User: What is the target, and where does the binder sit?

Advisor: It is an MCP four helix bundle domain-containing protein from Priestia megaterium, possibly just one domain of it. The binder, a nanobody, sits on a helical surface that mixes charged, polar and hydrophobic side chains. All structures and binding effects here are computed, with no binder made or tested.

User: These are the starting sequences, numbered sequentially along each chain.

Target: MQPIRQLGQIRTNNRAIDANALEMILSKDENYQRKRLDEIQEKEAENNKLIAQYEKTFMLDNEKEKLDVYKENIRNLTQARSEAIQLAQDEKGDEAYNVFSKQIVTLRTTINNTLDDLQTINNEEAKSIHQKK

Nanobody: EVQLQASGGGLVQAGGSLRLSCAASGSTRLIINKAWYRQSPGKERELVAKSRYFLKTYADSVKGRFTISNDAAKNTVDLQMNSLKPEDTAVYYCNAQVSDGLYFGVDAEDVWGQGTQVTVSS

The predicted pose of the binder on its target:
Amino acid sequence: MQPIRQLGQIRTNNRAIDANALEMILSKDENYQRKRLDEIQEKEAENNKLIAQYEKTFMLDNEKEKLDVYKENIRNLTQARSEAIQLAQDEKGDEAYNVFSKQIVTLRTTINNTLDDLQTINNEEAKSIHQKK
Amino acid sequence: EVQLQASGGGLVQAGGSLRLSCAASGSTRLIINKAWYRQSPGKERELVAKSRYFLKTYADSVKGRFTISNDAAKNTVDLQMNSLKPEDTAVYYCNAQVSDGLYFGVDAEDVWGQGTQVTVSS
Repeated sequence: MQPIRQLGQIRTNNRAIDANALEMILSKDENYQRKRLDEIQEKEAENNKLIAQYEKTFMLDNEKEKLDVYKENIRNLTQARSEAIQLAQDEKGDEAYNVFSKQIVTLRTTINNTLDDLQTINNEEAKSIHQKK
Repeated sequence: EVQLQASGGGLVQAGGSLRLSCAASGSTRLIINKAWYRQSPGKERELVAKSRYFLKTYADSVKGRFTISNDAAKNTVDLQMNSLKPEDTAVYYCNAQVSDGLYFGVDAEDVWGQGTQVTVSS
């Protein structure tokens, strides 16, 4: 059950990161922007710890493969977020919105599907252990 | 790989101005924080100015006199130094934090440019 809780928290944190990134892009208030960036970095640090904790559990081969897919898509998402934030700073708000509406939403969908697959694998593992007892 | 090249140092009279420039070579790794540090003889390197995206922070000793800026077209981070004082004499180093981890700011690596000497005469 610990892996299932970890994956759920990772999903929640990913949503918070996306929301804070969009708020940072849309705001003109520097203090508000600093708070949004602090929240992003806090949630990023928590997810990094959660992923490291998840990796220390025993994992099936298909589980390791799915985690690698997750990591690659998260890396791409992080890069797309940074580009969108930078575009907003450079007064290219239409381009920043385009990155959000096309790249970030698509990457988020893929990431969430991968987390769903990992959740399913862990639910089946938990059921198998319970049934053998 | 990100590489940094600092330039623009030199000798200037007190009250003068200098502009330091730090050119970054491109990489697929993302640069999230850019900074200028300085080190006087016998002292530790200290932060002068830092940029987190567009959010800027300055050491109290340089506020109002120095301005950090980014030029995405030139791929540089610059430090405009006005109203220079003899105590600003130091070797100035540019710094960037880059990430090849899953998230920015978590597995960030510091990349340093070569120092450039700034000497302010009285």

What holds them together?

Advisor: In CDR2, the binder's Arg52 forms a salt bridge with the target's Asp38, while Tyr53, Phe54 and Leu55 cover target residues including Met24, Gln33, Leu37 and Ile85. CDR3 lies against the target's Glu44, Ile74 and Thr78. Each mutant is compared with the parent sequence, meaning the best design so far.

User: Take glutamate in place of the binder's Lys56, tyrosine in place of Phe104 and isoleucine in place of Val106. What happens?

Advisor: The Lys56 backbone hydrogen-bonds to the target's Arg34, Phe104 rests on Thr78, and Val106 grazes Ala45. The mutant is predicted to bind far more weakly. It has no reliable pose, and no single edit can be blamed.

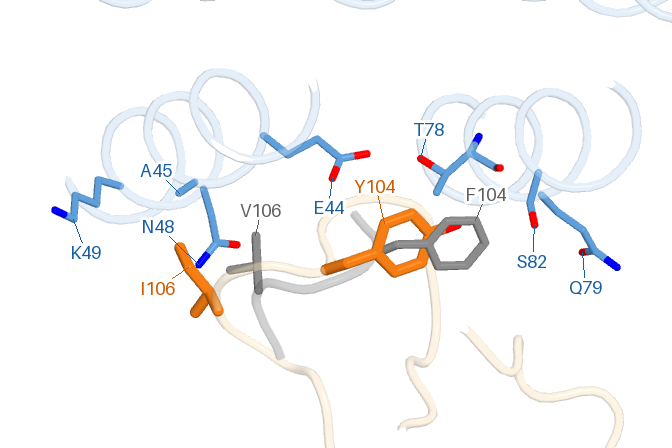
Tyr104 and Ile106 overlaid on the parent's pose near the target's Ala45 and Thr78, with old side chains gray, new ones orange and target residues blue. In every panel, a dashed line is a polar contact in that particular model; a bond that most other predictions lack is treated as absent in the text.

User: What about leucine in place of Asp100 and methionine in place of Val106?

Advisor: Asp100 has no stable partner, and Val106 only brushes the target's Ala45. Predicted affinity increases, so this becomes the parent sequence. Met106 packs against Ala45, while Leu100 makes no lasting contact. The longer side chain may help, but so might removing a charge.

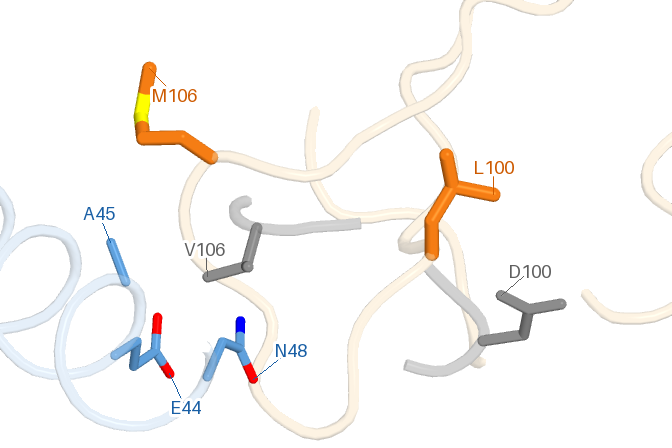
Leu100 and Met106, with the target's Glu44, Ala45 and Asn48.

User: And tyrosine in place of Arg29, in CDR1?

Advisor: Arg29 hydrogen-bonds to the target's Gln79. This mutant underperforms in silico and is set aside. Tyr29 hardly reaches Gln79, so the bond is lost and the bulky ring seems to offer nothing in return.

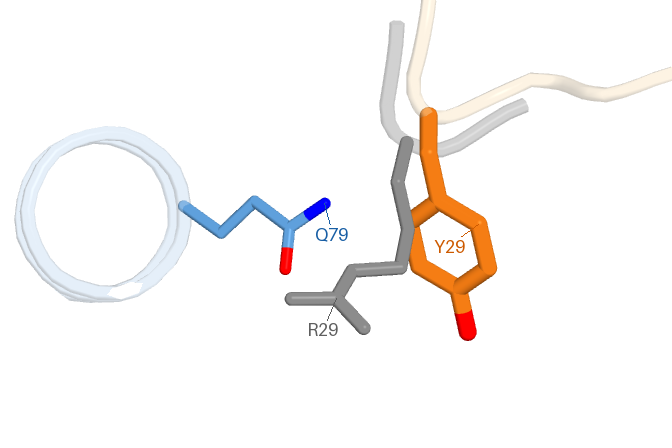
Tyrosine replacing Arg29, beside the target's Gln79.

User: Serine in place of Arg29?

Advisor: Starting from the same bond to Gln79, this edit is predicted to improve binding and is kept. Ser29 also makes little contact with Gln79, so losing that bond cannot alone explain the tyrosine result. The binder's Leu55 gains packing on the target's Met24. A small residue at 29 may let the loops settle more comfortably.

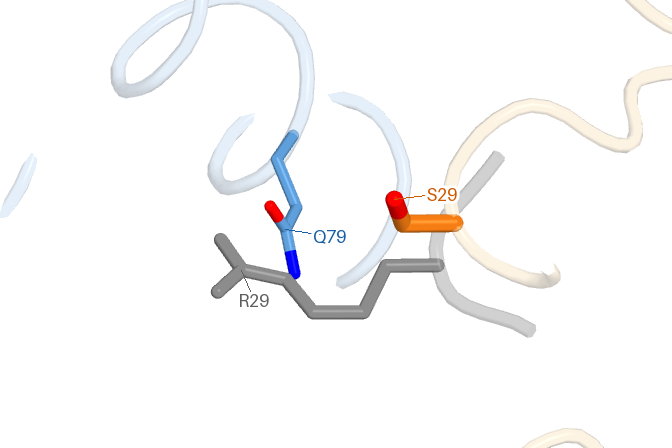
Serine replacing Arg29, beside the target's Gln79.

User: How about tyrosine in place of Leu55, glutamine in place of Lys56 and valine in place of Thr57?

Advisor: All three meet the target's Arg34: Leu55 by packing, Lys56 through its backbone and Thr57 only lightly. Leu55 also covers Met24, Gln33 and Leu37. Predicted affinity decreases sharply, and the edits are dropped. No dependable pose emerges, perhaps because this stretch of CDR2 needs a close fit.

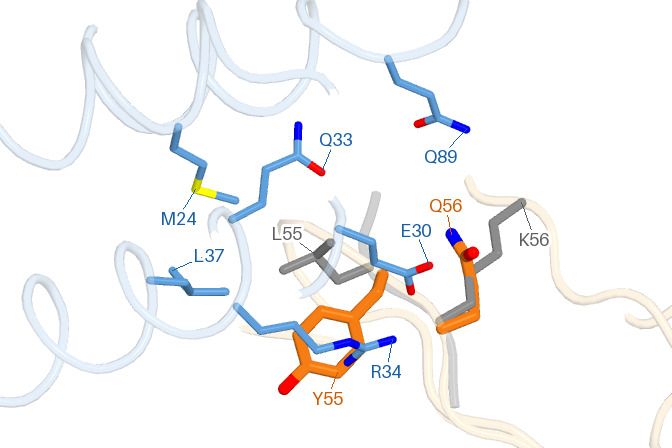
Tyr55 and Gln56 overlaid on the parent's pose, near the target's Gln33, Arg34 and Leu37.

User: Phenylalanine in place of Gly105?

Advisor: The Gly105 backbone hydrogen-bonds to the target's Glu44. The edit is predicted to diminish binding, so the parent sequence stands. Phe105 finds no steady partner, and the binder's Leu102 loses a backbone bond to the target's Asn48. In this version of the loop, the ring may have nowhere useful to go.

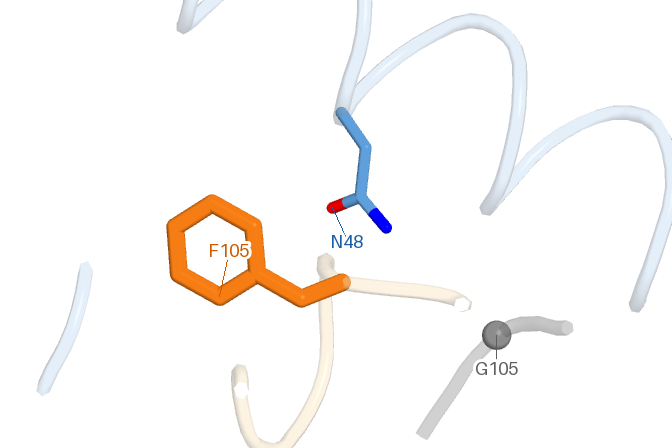
Phenylalanine replacing Gly105 near the target's Asn48, with the parent overlaid on the new pose.

User: Leucine in place of Phe104?

Advisor: Phe104 lies across the target's Thr78 and Ser82. The mutant is predicted to bind more weakly and is not kept. Leu104 retains only Thr78, plausibly because it covers less surface than the ring.

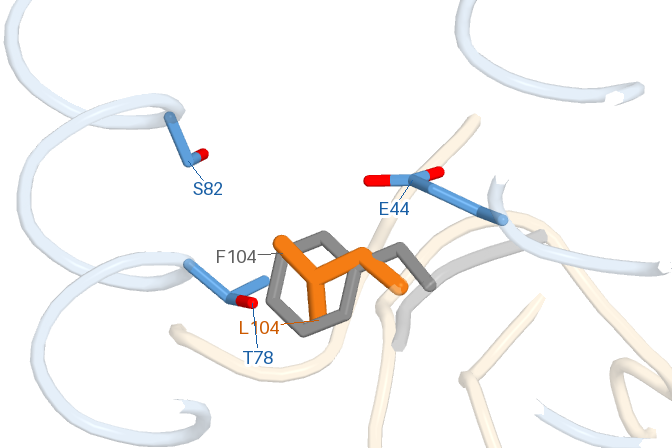
Leucine replacing Phe104, with the target's Glu44, Thr78 and Ser82.

User: What of aspartate in place of Tyr53, tyrosine in place of Phe54 and threonine in place of Lys56?

Advisor: Tyr53 hydrogen-bonds to the target's Ser82 and packs against Leu37, Ile85 and Gln86. Phe54 contacts Met24, Gln33, Ile85, Ala88 and Gln89, and Lys56 has its backbone bond to Arg34. The mutant badly underperforms in silico and is discarded. It yields no trustworthy pose. A charge beside hydrophobic residues could be costly, though the edits cannot be separated.

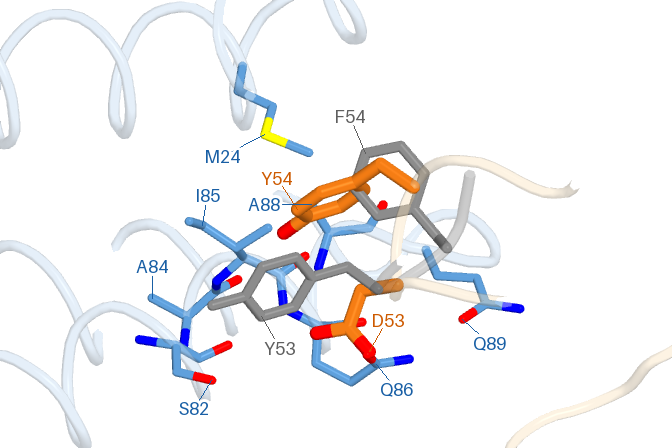
Asp53 and Tyr54 overlaid on the parent's pose, near the target's Met24, Ser82 and Ile85.

User: Suppose leucine in place of Phe104, phenylalanine in place of Gly105 and valine in place of Met106?

Advisor: Phe104 covers the target's Thr78 and Ser82, Gly105 bonds to Glu44, and Met106 currently packs on Gln41. Together the edits are predicted to boost binding greatly, giving a new parent sequence.

All three backbones now hydrogen-bond to the target's Glu44. Leu104 packs against Thr78, Arg81 and Ser82, Phe105 against Leu37, Ile40 and Gln41, and Val106 against Glu44, Ala45 and Asn48. In CDR1, Thr28 and Ser29 gain backbone bonds to the target's Gln86 and Ser82, respectively.

The edits at 104 and 105 each lower predicted affinity alone, so the gain appears cooperative. Smaller neighbors may let the loop seat the new ring while turning its backbone NH groups toward the Glu44 carboxylate.

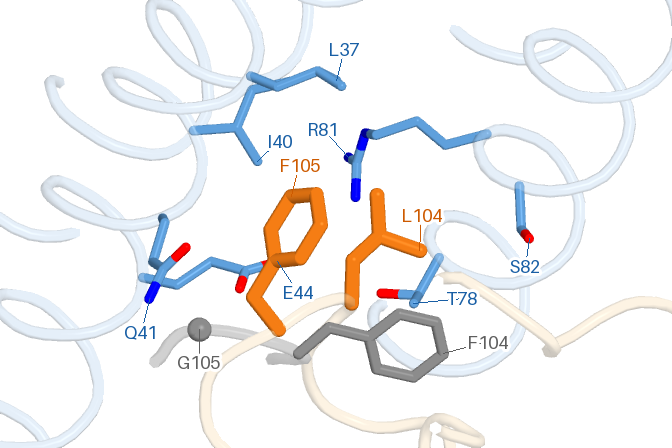
Leu104 and Phe105, with the target's Leu37, Ile40, Glu44, Thr78 and Arg81.

User: Arginine in place of Tyr53?

Advisor: Tyr53 packs against the target's Ser82, Ile85 and Gln86 and hydrogen-bonds to Ser82. Predicted affinity decreases steeply, and tyrosine stays. The mutant lacks a convincing pose, suggesting that a flexible, charged chain cannot stand in for the flat ring and its hydroxyl.

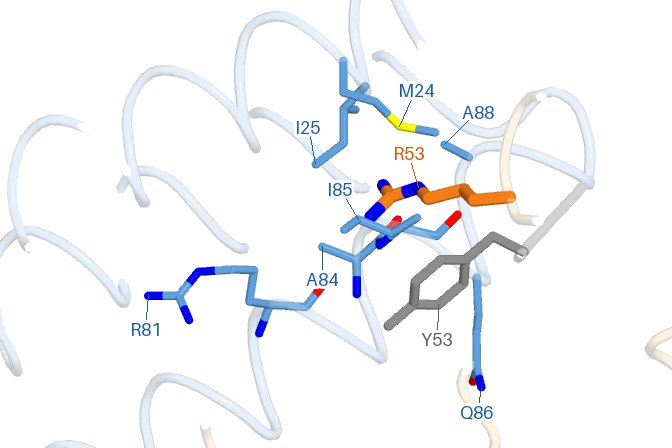
Arg53 overlaid on the parent's pose, near the target's Arg81, Ile85 and Gln86.

User: Leucine in place of Phe105?

Advisor: Phe105 sits on the target's Leu37, Ile40 and Gln41, with its backbone bonded to Glu44. The edit is predicted to impair binding and is left behind. Leu105 keeps those partners and adds a backbone bond to Gln41, so local contacts do not explain the result. However, the CDR1 bonds gained earlier disappear, hinting that the ring helps position the whole binder.

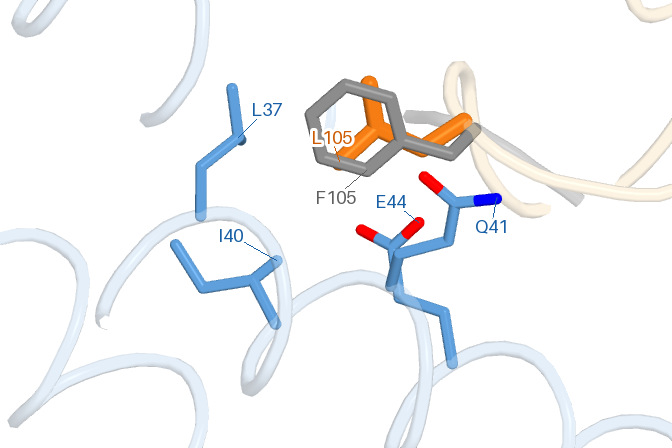
Leucine replacing Phe105, with the target's Leu37, Ile40, Gln41 and Glu44.

User: Tryptophan in place of Phe54, with histidine in place of Leu104?

Advisor: Phe54 touches the target's Met24, Gln33, Ala88 and Gln89. Leu104 touches Thr78, Arg81 and Ser82 and bonds to Glu44. This pair is predicted to bind much more weakly and is not adopted. Trp54 stays well packed and hydrogen-bonds to Gln33, but His104 keeps only Thr78, and CDR1 loses bonds. That points toward histidine without isolating it.

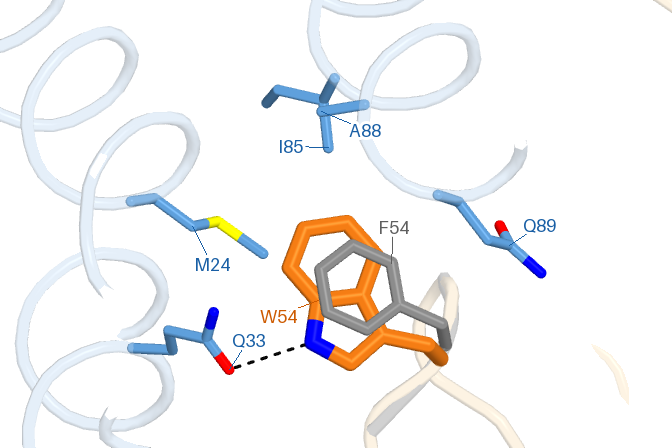
Tryptophan replacing Phe54, with the target's Met24, Gln33, Ile85 and Gln89.

User: Glutamine in place of Ser29, leucine in place of Phe54 and tryptophan in place of Leu104?

Advisor: Ser29 makes backbone bonds to the target's Ser82 and Gln86 and packs on Glu83. Phe54 occupies the Met24 patch, and Leu104 lies by Thr78 and Arg81. The combination is predicted to diminish binding severely, leaving the parent sequence unchanged. No credible pose results. Crowding at 29 or 104 and lost coverage at 54 are all possible causes.

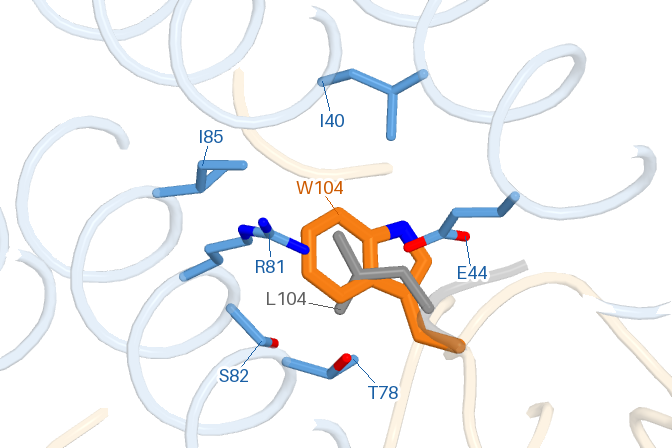
Tryptophan replacing Leu104, with the target's Glu44, Thr78, Arg81 and Ile85.

User: Glutamate in place of Ile31, leucine in place of Phe54 and tryptophan in place of Tyr103?

Advisor: The Ile31 backbone bonds to the target's Gln86, Phe54 spans Met24 to Gln89, and Tyr103 packs on Glu44 and Asn48, hydrogen-bonding to the latter. The mutant underperforms in silico by a wide margin and is dropped. Trp103 adds contacts with Asn47, Ile51 and Ile74, but Glu31 loses its bond and Leu54 retains only Gln89. Those losses may outweigh the extra packing.

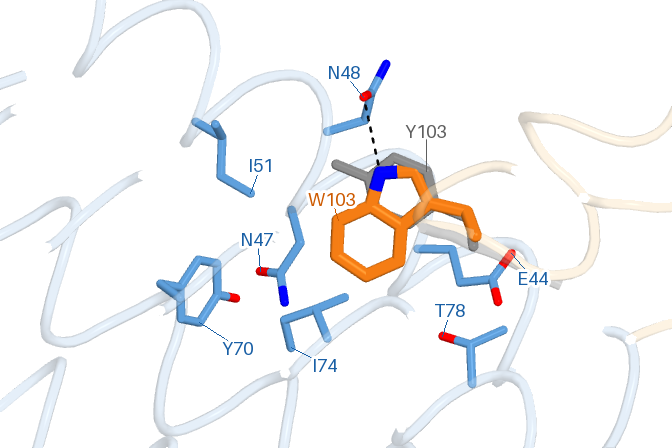
Tryptophan replacing Tyr103, with the target's Glu44, Asn48, Ile51 and Ile74.

User: Serine in place of Tyr53?

Advisor: Tyr53 again starts against the target's Ser82, Ile85 and Gln86. The edit is predicted to impair binding heavily, so it is not carried forward. As with arginine, there is no reliable pose. Serine has a hydroxyl too, so the ring's reach and packing probably matter.

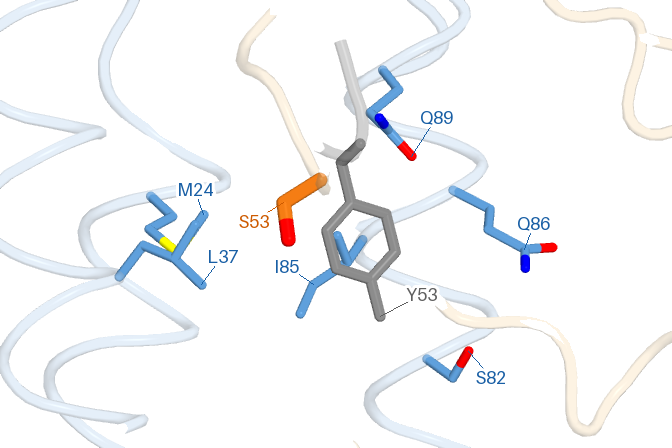
Serine replacing Tyr53, with the target's Ser82, Ile85 and Gln86.

User: Glycine in place of Leu55, tyrosine in place of Leu102 and tryptophan in place of Tyr103?

Advisor: Leu55 packs on the target's Glu30, Gln33 and Arg34. Leu102 meets Lys71 and Ile74, with a backbone bond to Thr78, while Tyr103 holds Glu44 and Asn48. Predicted affinity decreases greatly, and none of the edits is kept. Tyr102 gains a hydrogen bond to Arg75 and Trp103 packs broadly, but Gly55 scarcely meets Arg34, and the binder's Arg52 stops packing on Leu37. A loosened CDR2 is one plausible cause.

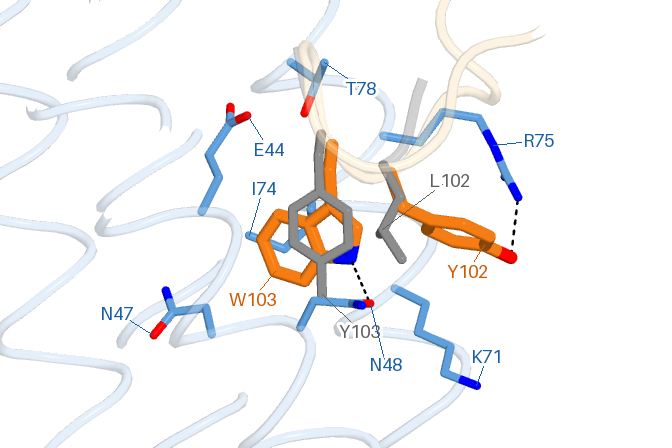
Tyr102 and Trp103, with the target's Asn48, Lys71, Ile74 and Arg75.

User: Tyrosine in place of Leu102, threonine in place of Tyr103 and asparagine in place of Leu104?

Advisor: These three cover the target's Lys71 and Ile74, Glu44 and Asn48, and Thr78 through Ser82, respectively. The mutant is predicted to bind far more weakly, and the parent sequence stays. No dependable pose is found, possibly because small polar residues remove much of the loop's packing surface.

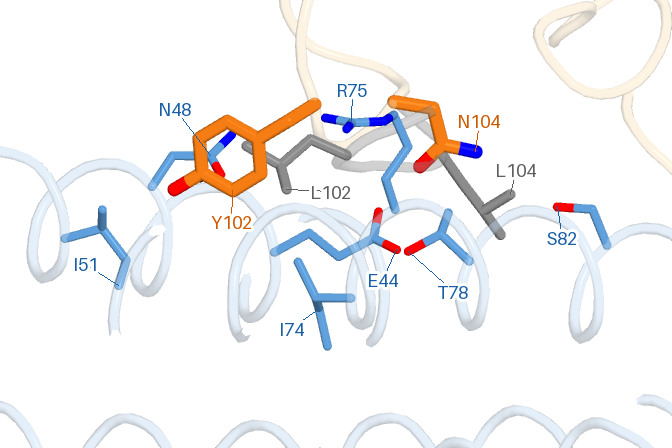
Tyr102 and Asn104, with the target's Glu44, Ile74, Thr78 and Ser82.

User: Which design comes out best overall?

Advisor: The one carrying Ser29, Leu100, Leu104 and Phe105, with position 106 back to valine. It is predicted to bind far more tightly than the starting nanobody, and its interface is modelled with confidence.

Its sequence is: EVQLQASGGGLVQAGGSLRLSCAASGSTSLIINKAWYRQSPGKERELVAKSRYFLKTYADSVKGRFTISNDAAKNTVDLQMNSLKPEDTAVYYCNAQVSLGLYLFVDAEDVWGQGTQVTVSS

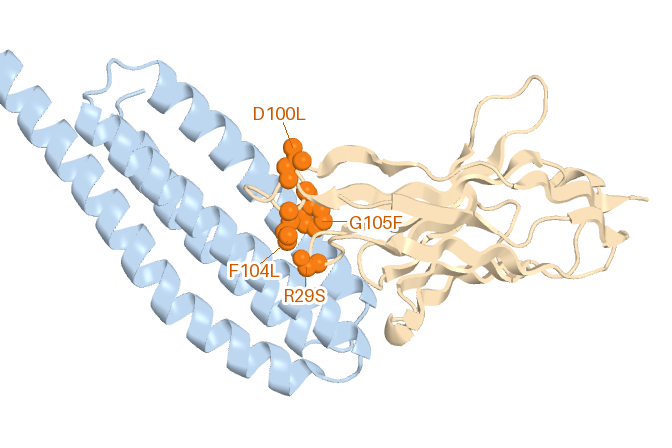
The whole final complex, with the target pale blue, the binder pale orange and side chains that differ from the start as orange spheres.

User: What does this target want from a binder?

Advisor: In CDR3, the predictions favor leucine, phenylalanine and valine together at 104 to 106, with the backbone bonding to the target's Glu44 and the ring on its Leu37 and Ile40. Beside them, the binder's Leu102 and Tyr103 cover the target's Ile74 and Asn48.

In CDR2, they favor tyrosine at 53, against the target's Ser82 and Ile85. The binder's Arg52, paired with the target's Asp38, is never varied. The hydrophobic Phe54 and Leu55, along with Lys56, also seem worth keeping, though they change only in combinations. In CDR1, a small serine at 29 is favored, with the loop's backbone bonding to the target's Ser82 and Gln86.

The predictions argue against arginine or serine at 53, tyrosine at 29, leucine at 105 and, more tentatively, polar residues at 104. They also warn against judging a CDR3 edit apart from its neighbors, or by its added contacts alone.